The starting design was an antibody Fv directed at a DUF4926 domain-containing protein from Pseudarthrobacter.

Target: MSKPKPLAVFRDSEEHPMNEVLADFIGSVVTVTRKDGRRHWGLLRPEVLDDYEVVMPDTGAPLATFDRQEIVELAVWSEA

Starting design: VH: EVQLVESGGGLVQPGGSLRLSCAASGFTSRLGTTHWVRQAPGKGLEWVGWIYPYIGNTDYADSVKGRFTISADTSKNTAYLQMNSLRAEDTAVYYCARSYDYRFYWGQGTLVTVSS VL: DIQMTQSPSSLSASVGDRVTITCRASQDIREFVAWYQQKPGKAPKLLIYSASNLQSGVPSRFSGSGSGTDFTLTISSLQPEDFATYYCQQYYKLPLTFGQGTKVEIK

A model of the two together, with the target as the first chain:
């Protein structure tokens, strides 16, 4: 199986605070990596109870929810 | 307008292999997921598996895990279903379906017959 | 896996009848249900998505309702071209699963 490359990868830092990076990519297909190493993928959008969710692209079916402070890495796979 | 066209179906002996293609046109973004769904003669619809091409993540129904592989070539807007170790119960019309704008669009299907 | 239980398995109806087909999910799937019409030798044709949204080009006599676990497809006045098999489909979780189908036949 080939390994496609993301359009961009961001790691939480003072230069790239994750709360700002996540907001910039609402509407994009992403992979997020939690501090505990778990990964989630999907279309990124805001969520009422948590900061964010990822959903199945184009259908909107839920895949995961998370707060911005749980995320240490964001890979971007699509434009918004 | 969006369109999906399946091809590659045919007659194959048990234990054989066959590769199906799903050619897409009119889809203008990286948002869609592509699914394979099959329908045995006179039966209902059964999900086979899916791919999101730009990450390469896949999953499969238990009935086909280890025998079927889904792949894609994004430069050709085409997804593939590689079917190995085919069994008579794999005989079906195979459809591809792609998510777009909160719904699924389907191709016309291609018939796979697994028979001695 | 989420099971979709469709009822009835078949029905006989006359042109002009109101037809109701139900689908029950084994767990809460919110509004993530689609309904399809399938005629022999043809691909499934989308009628309804997100439980109640009518697909472009589908006659307004078709409607869908429900959320959570109980969903309904209604044909308000059955036409000759509506004799077909109907399927519900959930897309809340993988694997995608389908009801067993409802065959609508001429009485």
């Amino acid at each position: 199986m080939s390994k496609p490359k993301p359009l961009a990868v961001f790691r939480d830092s003072e230069e790239h605070p994750m709360n700002e990076v996540l907001a910039d990519f609402i509407g994009s297909v992403v992979t997020v990596t939690r501090k505990d190493g778990r990964r989630h993928w999907g279309l990124l959008r805001p969520e009422v109870l948590d900061d964010y969710e990822v959903v199945m692209p184009d259908t909107g079916a839920p895949l995961a929810t998370f707060d911005r402070q749980e995320i240490v890495e964001l890979a971007v796979w699509s434009e918004a | 307008e969006v369109q999906l066209v399946e091809s590659g179906g045919g007659l194959v002996q048990p234990g054989g292999s066959l590769r199906l293609s799903c050619a897409a046109s009119g889809f203008t973004s990286r948002l869609g997921t592509t699914h394979w769904v099959r329908q045995a003669p006179g039966k209902g619809l059964e999900w086979v598996g899916w791919i999101y091409p730009y990450i390469g993540n896949t999953d499969y129904a238990d009935s086909v895990k280890g025998r079927f592989t889904i792949s894609a070539d994004t430069s050709k807007n085409t997804a593939y279903l590689q079917m190995n170790s085919l069994r008579a119960e794999d005989t079906a019309v195979y459809y591809c379906a792609r998510s777009y704008d909160y719904r699924f669009y389907w191709g016309q299907g291609t018939l796979v017959t697994v028979s001695s | 896996d989420i099971q979709m239980t469709q009822s009835p398995s078949s029905l006989s109806a006359s042109v002009g009848d109101r037809v109701t087909i139900t689908c029950r999910a084994s767990q809460d799937i919110r509004e993530f249900v689609a309904w399809y019409q399938q005629k022999p030798g043809k691909a499934p044709k989308l009628l309804i998505y997100s439980a109640s949204n009518l697909q472009s080009g589908v006659p307004s006599r078709f409607s869908g309702s429900g959320s959570g676990t109980d969903f309904t497809l209604t044909i308000s006045s059955l036409q000759p071209e509506d004799f077909a098999t109907y399927y519900c489909q959930q897309y809340y979780k993988l694997p995608l699963t389908f009801g067993q189908g409802t065959k609508v036949e001429i009485k």

Binder residues carry a VH or VL prefix, unprefixed residues are the target's, and numbering is sequential along each chain. The Fv sat over the target loop from M56 to P62, with VH backbone groups hydrogen-bonding to D58 and VL aromatics covering T59 to P62. CDR-H2 lay against the strand residues V29 and W41 and the nearby W77. All structures were predicted, and the binding outcomes were computed from their interfaces rather than measured.

## Design 1: VL Y91F

VL Y91, in CDR-L3, rested against target T59. With phenylalanine there, predicted binding deteriorated, and the complex could not be modelled reliably. The hydroxyl may have mattered, though the contacts did not show how.

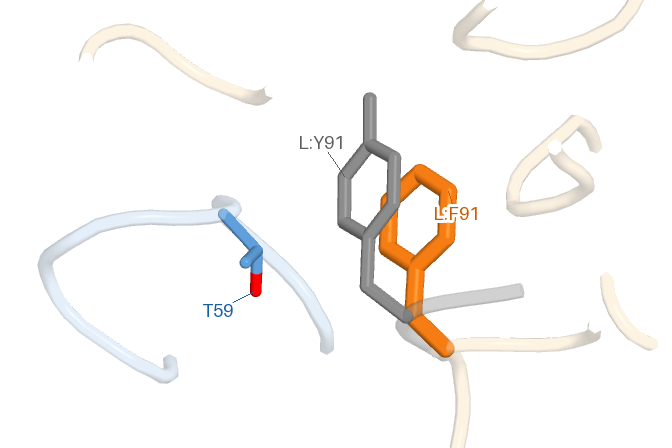
VL Y91F beside target T59, with the old side chain gray, the new one orange and target residues blue. Each close-up shows one of several predicted models, with close polar atoms joined by dashes; the discussion ignores those that don't recur across predictions.

## Design 2: VH S99R

VH S99, in CDR-H3, grazed target P57, D58 and T59. Arginine presumably made the binder inferior to the parent sequence. No dependable pose emerged, perhaps because the long side chain had too little room beside the loop.

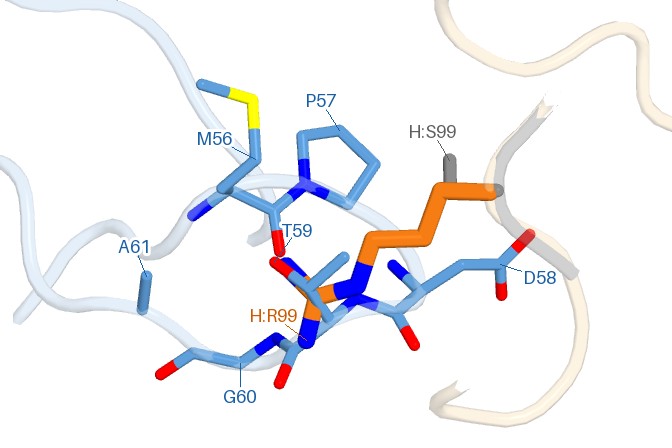
VH S99R laid onto the parent's pose, with target M56 to A61.

## Design 3: VH D101N

VH D101 lightly touched target D58. The change to asparagine seemed to hurt predicted binding and left the pose uncertain. Removing a charge beside another aspartate might have relieved repulsion, so the contacts did not explain this result.

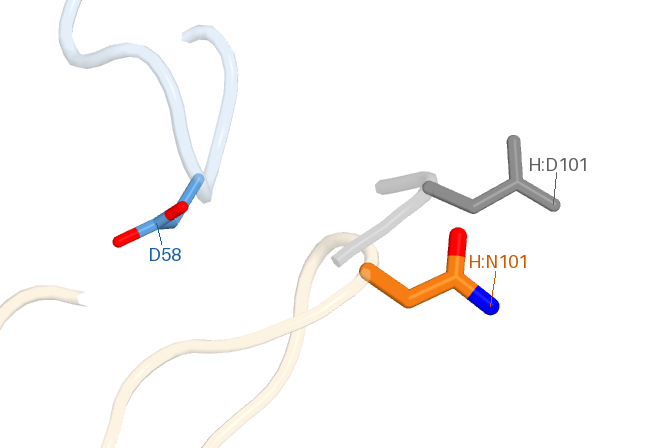
VH D101N near target D58.

## Design 4: VH Y54F, N57V and Y100L

VH Y54 brushed target P4 and W77, VH N57 lay against W41, and VH Y100 grazed D58. Predicted binding improved, and this became the parent sequence. VH F54 settled against V29, W77 and S78, VH V57 kept the W41 contact, and VH L100 stayed marginal. Less polar side chains plausibly suited this hydrophobic patch, but no substitution could be credited alone.

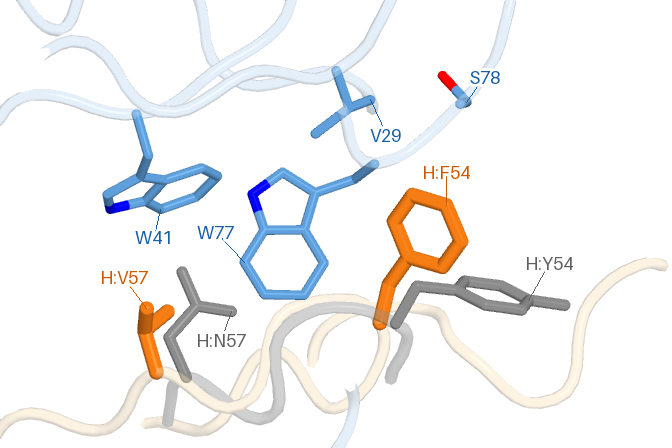
VH Y54F and N57V with target V29, W41, W77 and S78.

## Design 5: VH I55F

VH I55 contacted target W41 and W77. Phenylalanine was predicted to be on par with the parent and was not kept. It also reached V29, but gains elsewhere came with losses, including VH Y52 against P57, and these may have cancelled out.

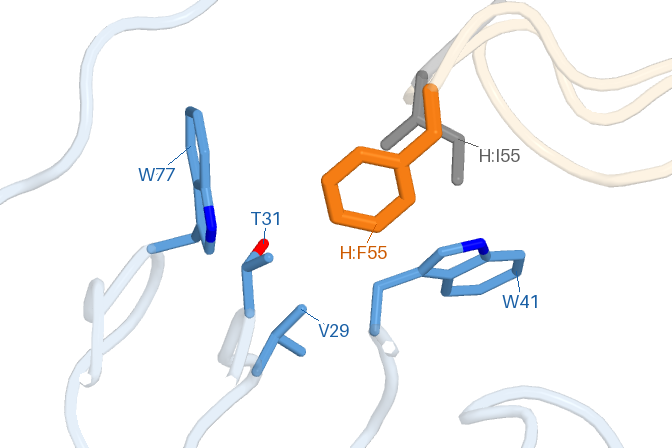
VH I55F with target V29, T31, W41 and W77, the parent laid onto the new pose.

## Design 6: VH Y52F

VH Y52 lay against target W41 and P57. Phenylalanine seemed to help in the prediction and was carried forward. The ring kept its partners, while VH L31 gained contact with V29 and P57 and the VH G32 backbone hydrogen-bonded to D58. Losing the hydroxyl may have allowed a closer fit on this nonpolar surface.

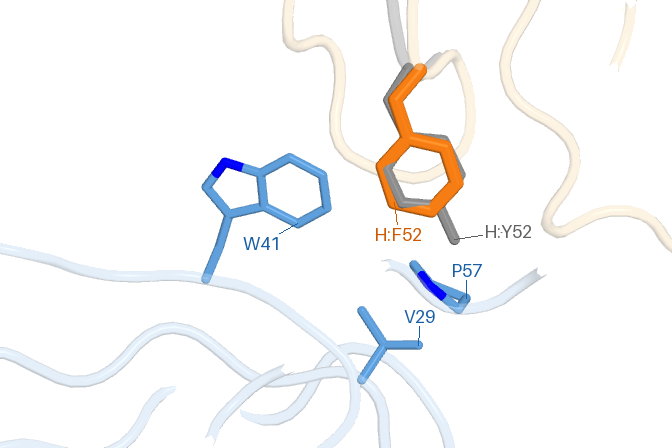
VH Y52F with target V29, W41 and P57.

## Design 7: VH D101N and Y102W

VH D101 was at the edge of target D58, while VH Y102 made a backbone-to-backbone hydrogen bond with D58 and touched T59. Modelled binding fell below the parent's. Both positions kept their contacts. VH T33 and VH S99 gained bonds to D58, but VH G32 lost its own and VH L31 left V29. Given design 3, the asparagine was a suspect, although the tryptophan was never tested alone.

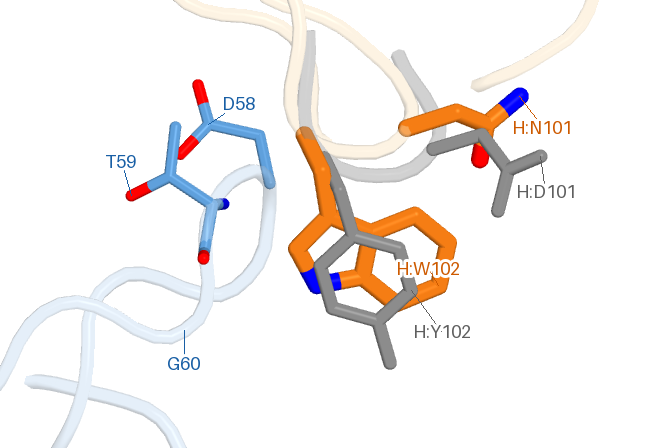
VH D101N and Y102W with target D58, T59 and G60.

## Design 8: VH S99P, VH F104K and VL F32Y

VH S99 skimmed target D58 and T59, VH F104 rested on T59, and VL F32 covered G60, A61 and P62. The predicted binder was far inferior to the parent, with no trustworthy pose. Proline could have distorted CDR-H3, or lysine put a charge where a ring had fitted, but the effects were inseparable.

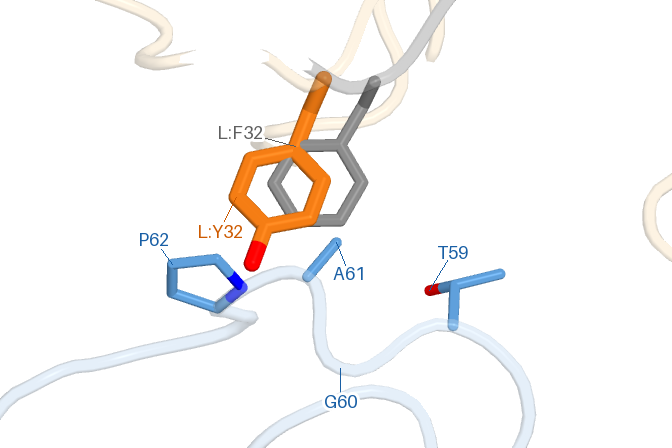
VL F32Y with target T59 to P62.

## Design 9: VH F54D

VH F54 contacted target V29, W77 and S78. Aspartate seemed to do little to predicted binding, and the parent stood. It only brushed P4 and W77, and VH L31 lost contacts, but VH F52 reached V29 and the bonds to D58 rearranged. A ring here was apparently dispensable, which cautions against crediting VH Y54F for design 4.

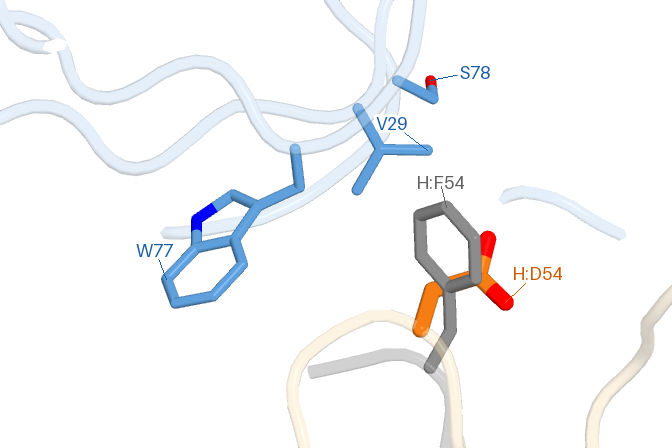
VH F54D with target V29, W77 and S78.

## Design 10: VH W50I

VH W50 touched target W41 and M56. With isoleucine, computed binding held steady, and the parent was retained. The smaller residue kept only M56, while VH T33 gained M56 and VH F52 gained V29, possibly compensating.

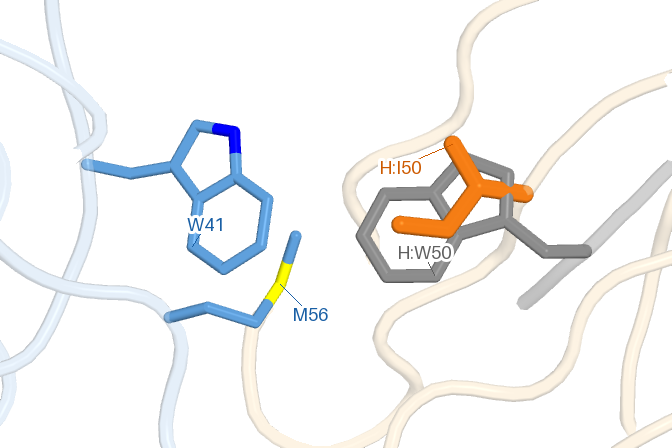
VH W50I with target W41 and M56.

## Design 11: VH G32T and I55F

VH G32 hydrogen-bonded to target D58 through its backbone, and VH I55 contacted W41 and W77. Together the substitutions were predicted to be superior and formed the new parent. VH T32 only grazed D58, but VH T33 and VH S99 now hydrogen-bonded to it. VH F55 added V29 as VH F54 let go of it. Since VH I55F had been neutral in an earlier parent, the gain may have depended on the threonine or the changed surroundings.

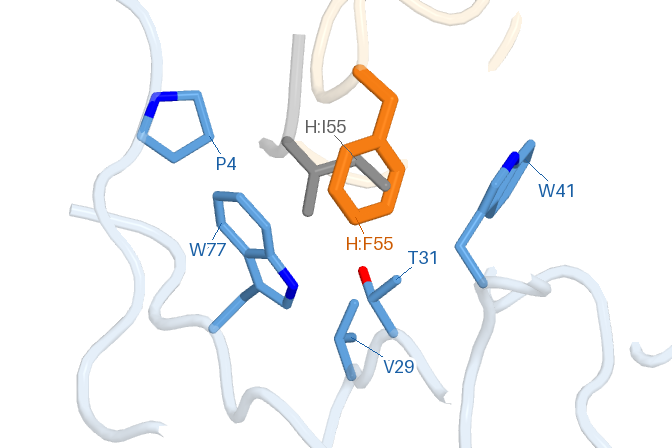
VH I55F with target P4, V29, T31, W41 and W77.

## Design 12: VH T33K

VH T33 hydrogen-bonded to target D58 through backbone and side chain. Lysine seemed to hurt predicted binding badly, and no reliable pose was found. Although its charge complemented D58, it was probably too long for the space.

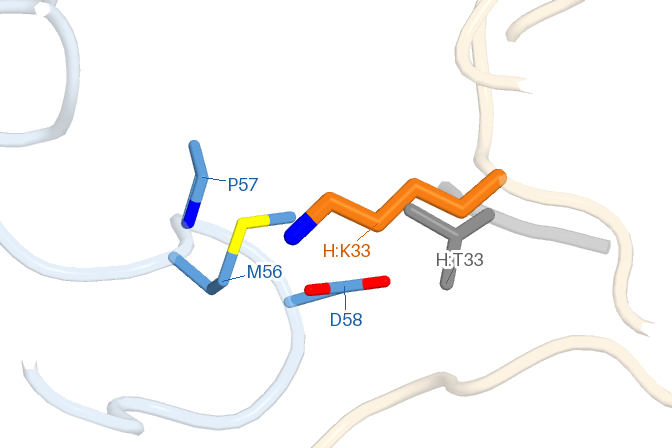
VH T33K laid onto the parent's pose, with target M56, P57 and D58.

## Design 13: VH L31F

VH L31, in CDR-H1, touched target V29, P57 and E79. Predicted binding improved with phenylalanine, which joined the parent sequence. The ring kept V29 and P57 and exchanged E79 for S78, while VH R30 gained a hydrogen bond to the W77 backbone. The broader side chain probably filled the patch better.

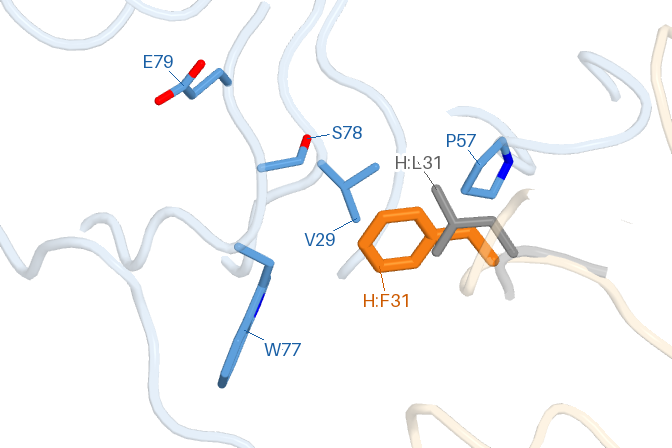
VH L31F with target V29, P57, W77, S78 and E79.

## Design 14: VL F32K

VL F32 covered target G60, A61 and P62. Lysine was expected to bind about as well as the parent and was not adopted. It kept G60 and hydrogen-bonded to the T59 backbone, while VL R30 formed a salt bridge with E53 and touched P62. Polar contacts apparently offset the lost ring.

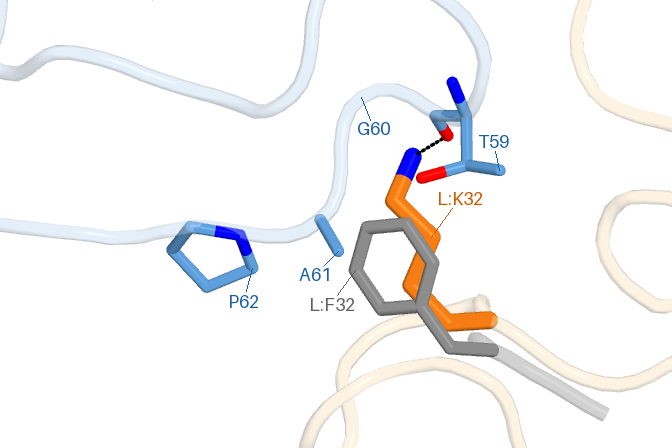
VL F32K with target T59 to P62.

## Design 15: VH L100R and D101G

VH L100 lightly touched target D58, and VH D101 now shared a backbone-to-backbone hydrogen bond with it. The pair seemed to hurt greatly in the prediction. Both new residues merely grazed D58, so that bond was lost and arginine made no salt bridge. Glycine may have loosened CDR-H3, though either substitution could have been responsible.

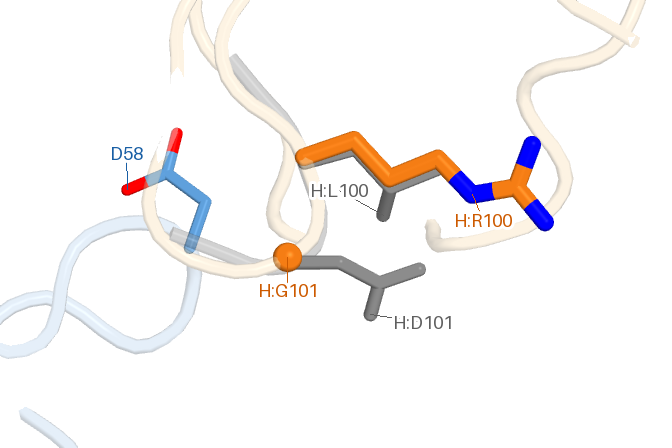
VH L100R and D101G near target D58.

## Design 16: VH T33G

VH T33 still held target D58 through backbone and side chain. With glycine, predicted binding improved, and the substitution was kept. Only the backbone bond remained. Taken with the lysine result, this suggested a cramped position where room mattered more than a side-chain bond.

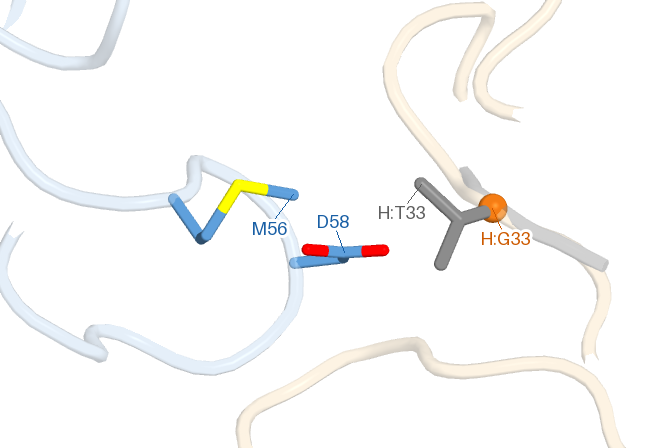
VH T33G with target M56 and D58.

## What the target wanted

Design 16 was the best overall, with a confidently modelled interface and predicted binding far better than the start. It carried VH L31F, G32T, T33G, Y52F, Y54F, I55F, N57V and Y100L, with VL unchanged.

Final design: VH: EVQLVESGGGLVQPGGSLRLSCAASGFTSRFTGTHWVRQAPGKGLEWVGWIFPFFGVTDYADSVKGRFTISADTSKNTAYLQMNSLRAEDTAVYYCARSLDYRFYWGQGTLVTVSS VL: DIQMTQSPSSLSASVGDRVTITCRASQDIREFVAWYQQKPGKAPKLLIYSASNLQSGVPSRFSGSGSGTDFTLTISSLQPEDFATYYCQQYYKLPLTFGQGTKVEIK

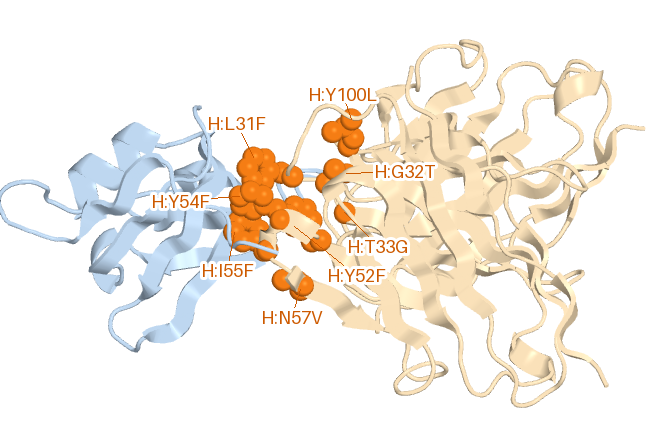
The final complex, with the target pale blue, the binder pale orange and side chains that differ from the start as orange spheres.

The predictions favored holding target D58 through the backbones of VH G33, VH D101 and VH Y102, helped by the small VH S99. They favored hydrophobic cover for target V29, W41, P57 and W77, especially phenylalanine at VH 31 and VH 52, alongside VH F55 and VH V57. VH F104, VL Y91 and VL Y92 covered target T59 and P62, while VH 50, VH 54 and VL 32 tolerated quite different side chains.

They disfavored long, positive side chains at VH 33 and VH 99, despite the acidic D58 nearby, and the loss of the VL Y91 hydroxyl. Every design that replaced VH D101 was also predicted to bind less well.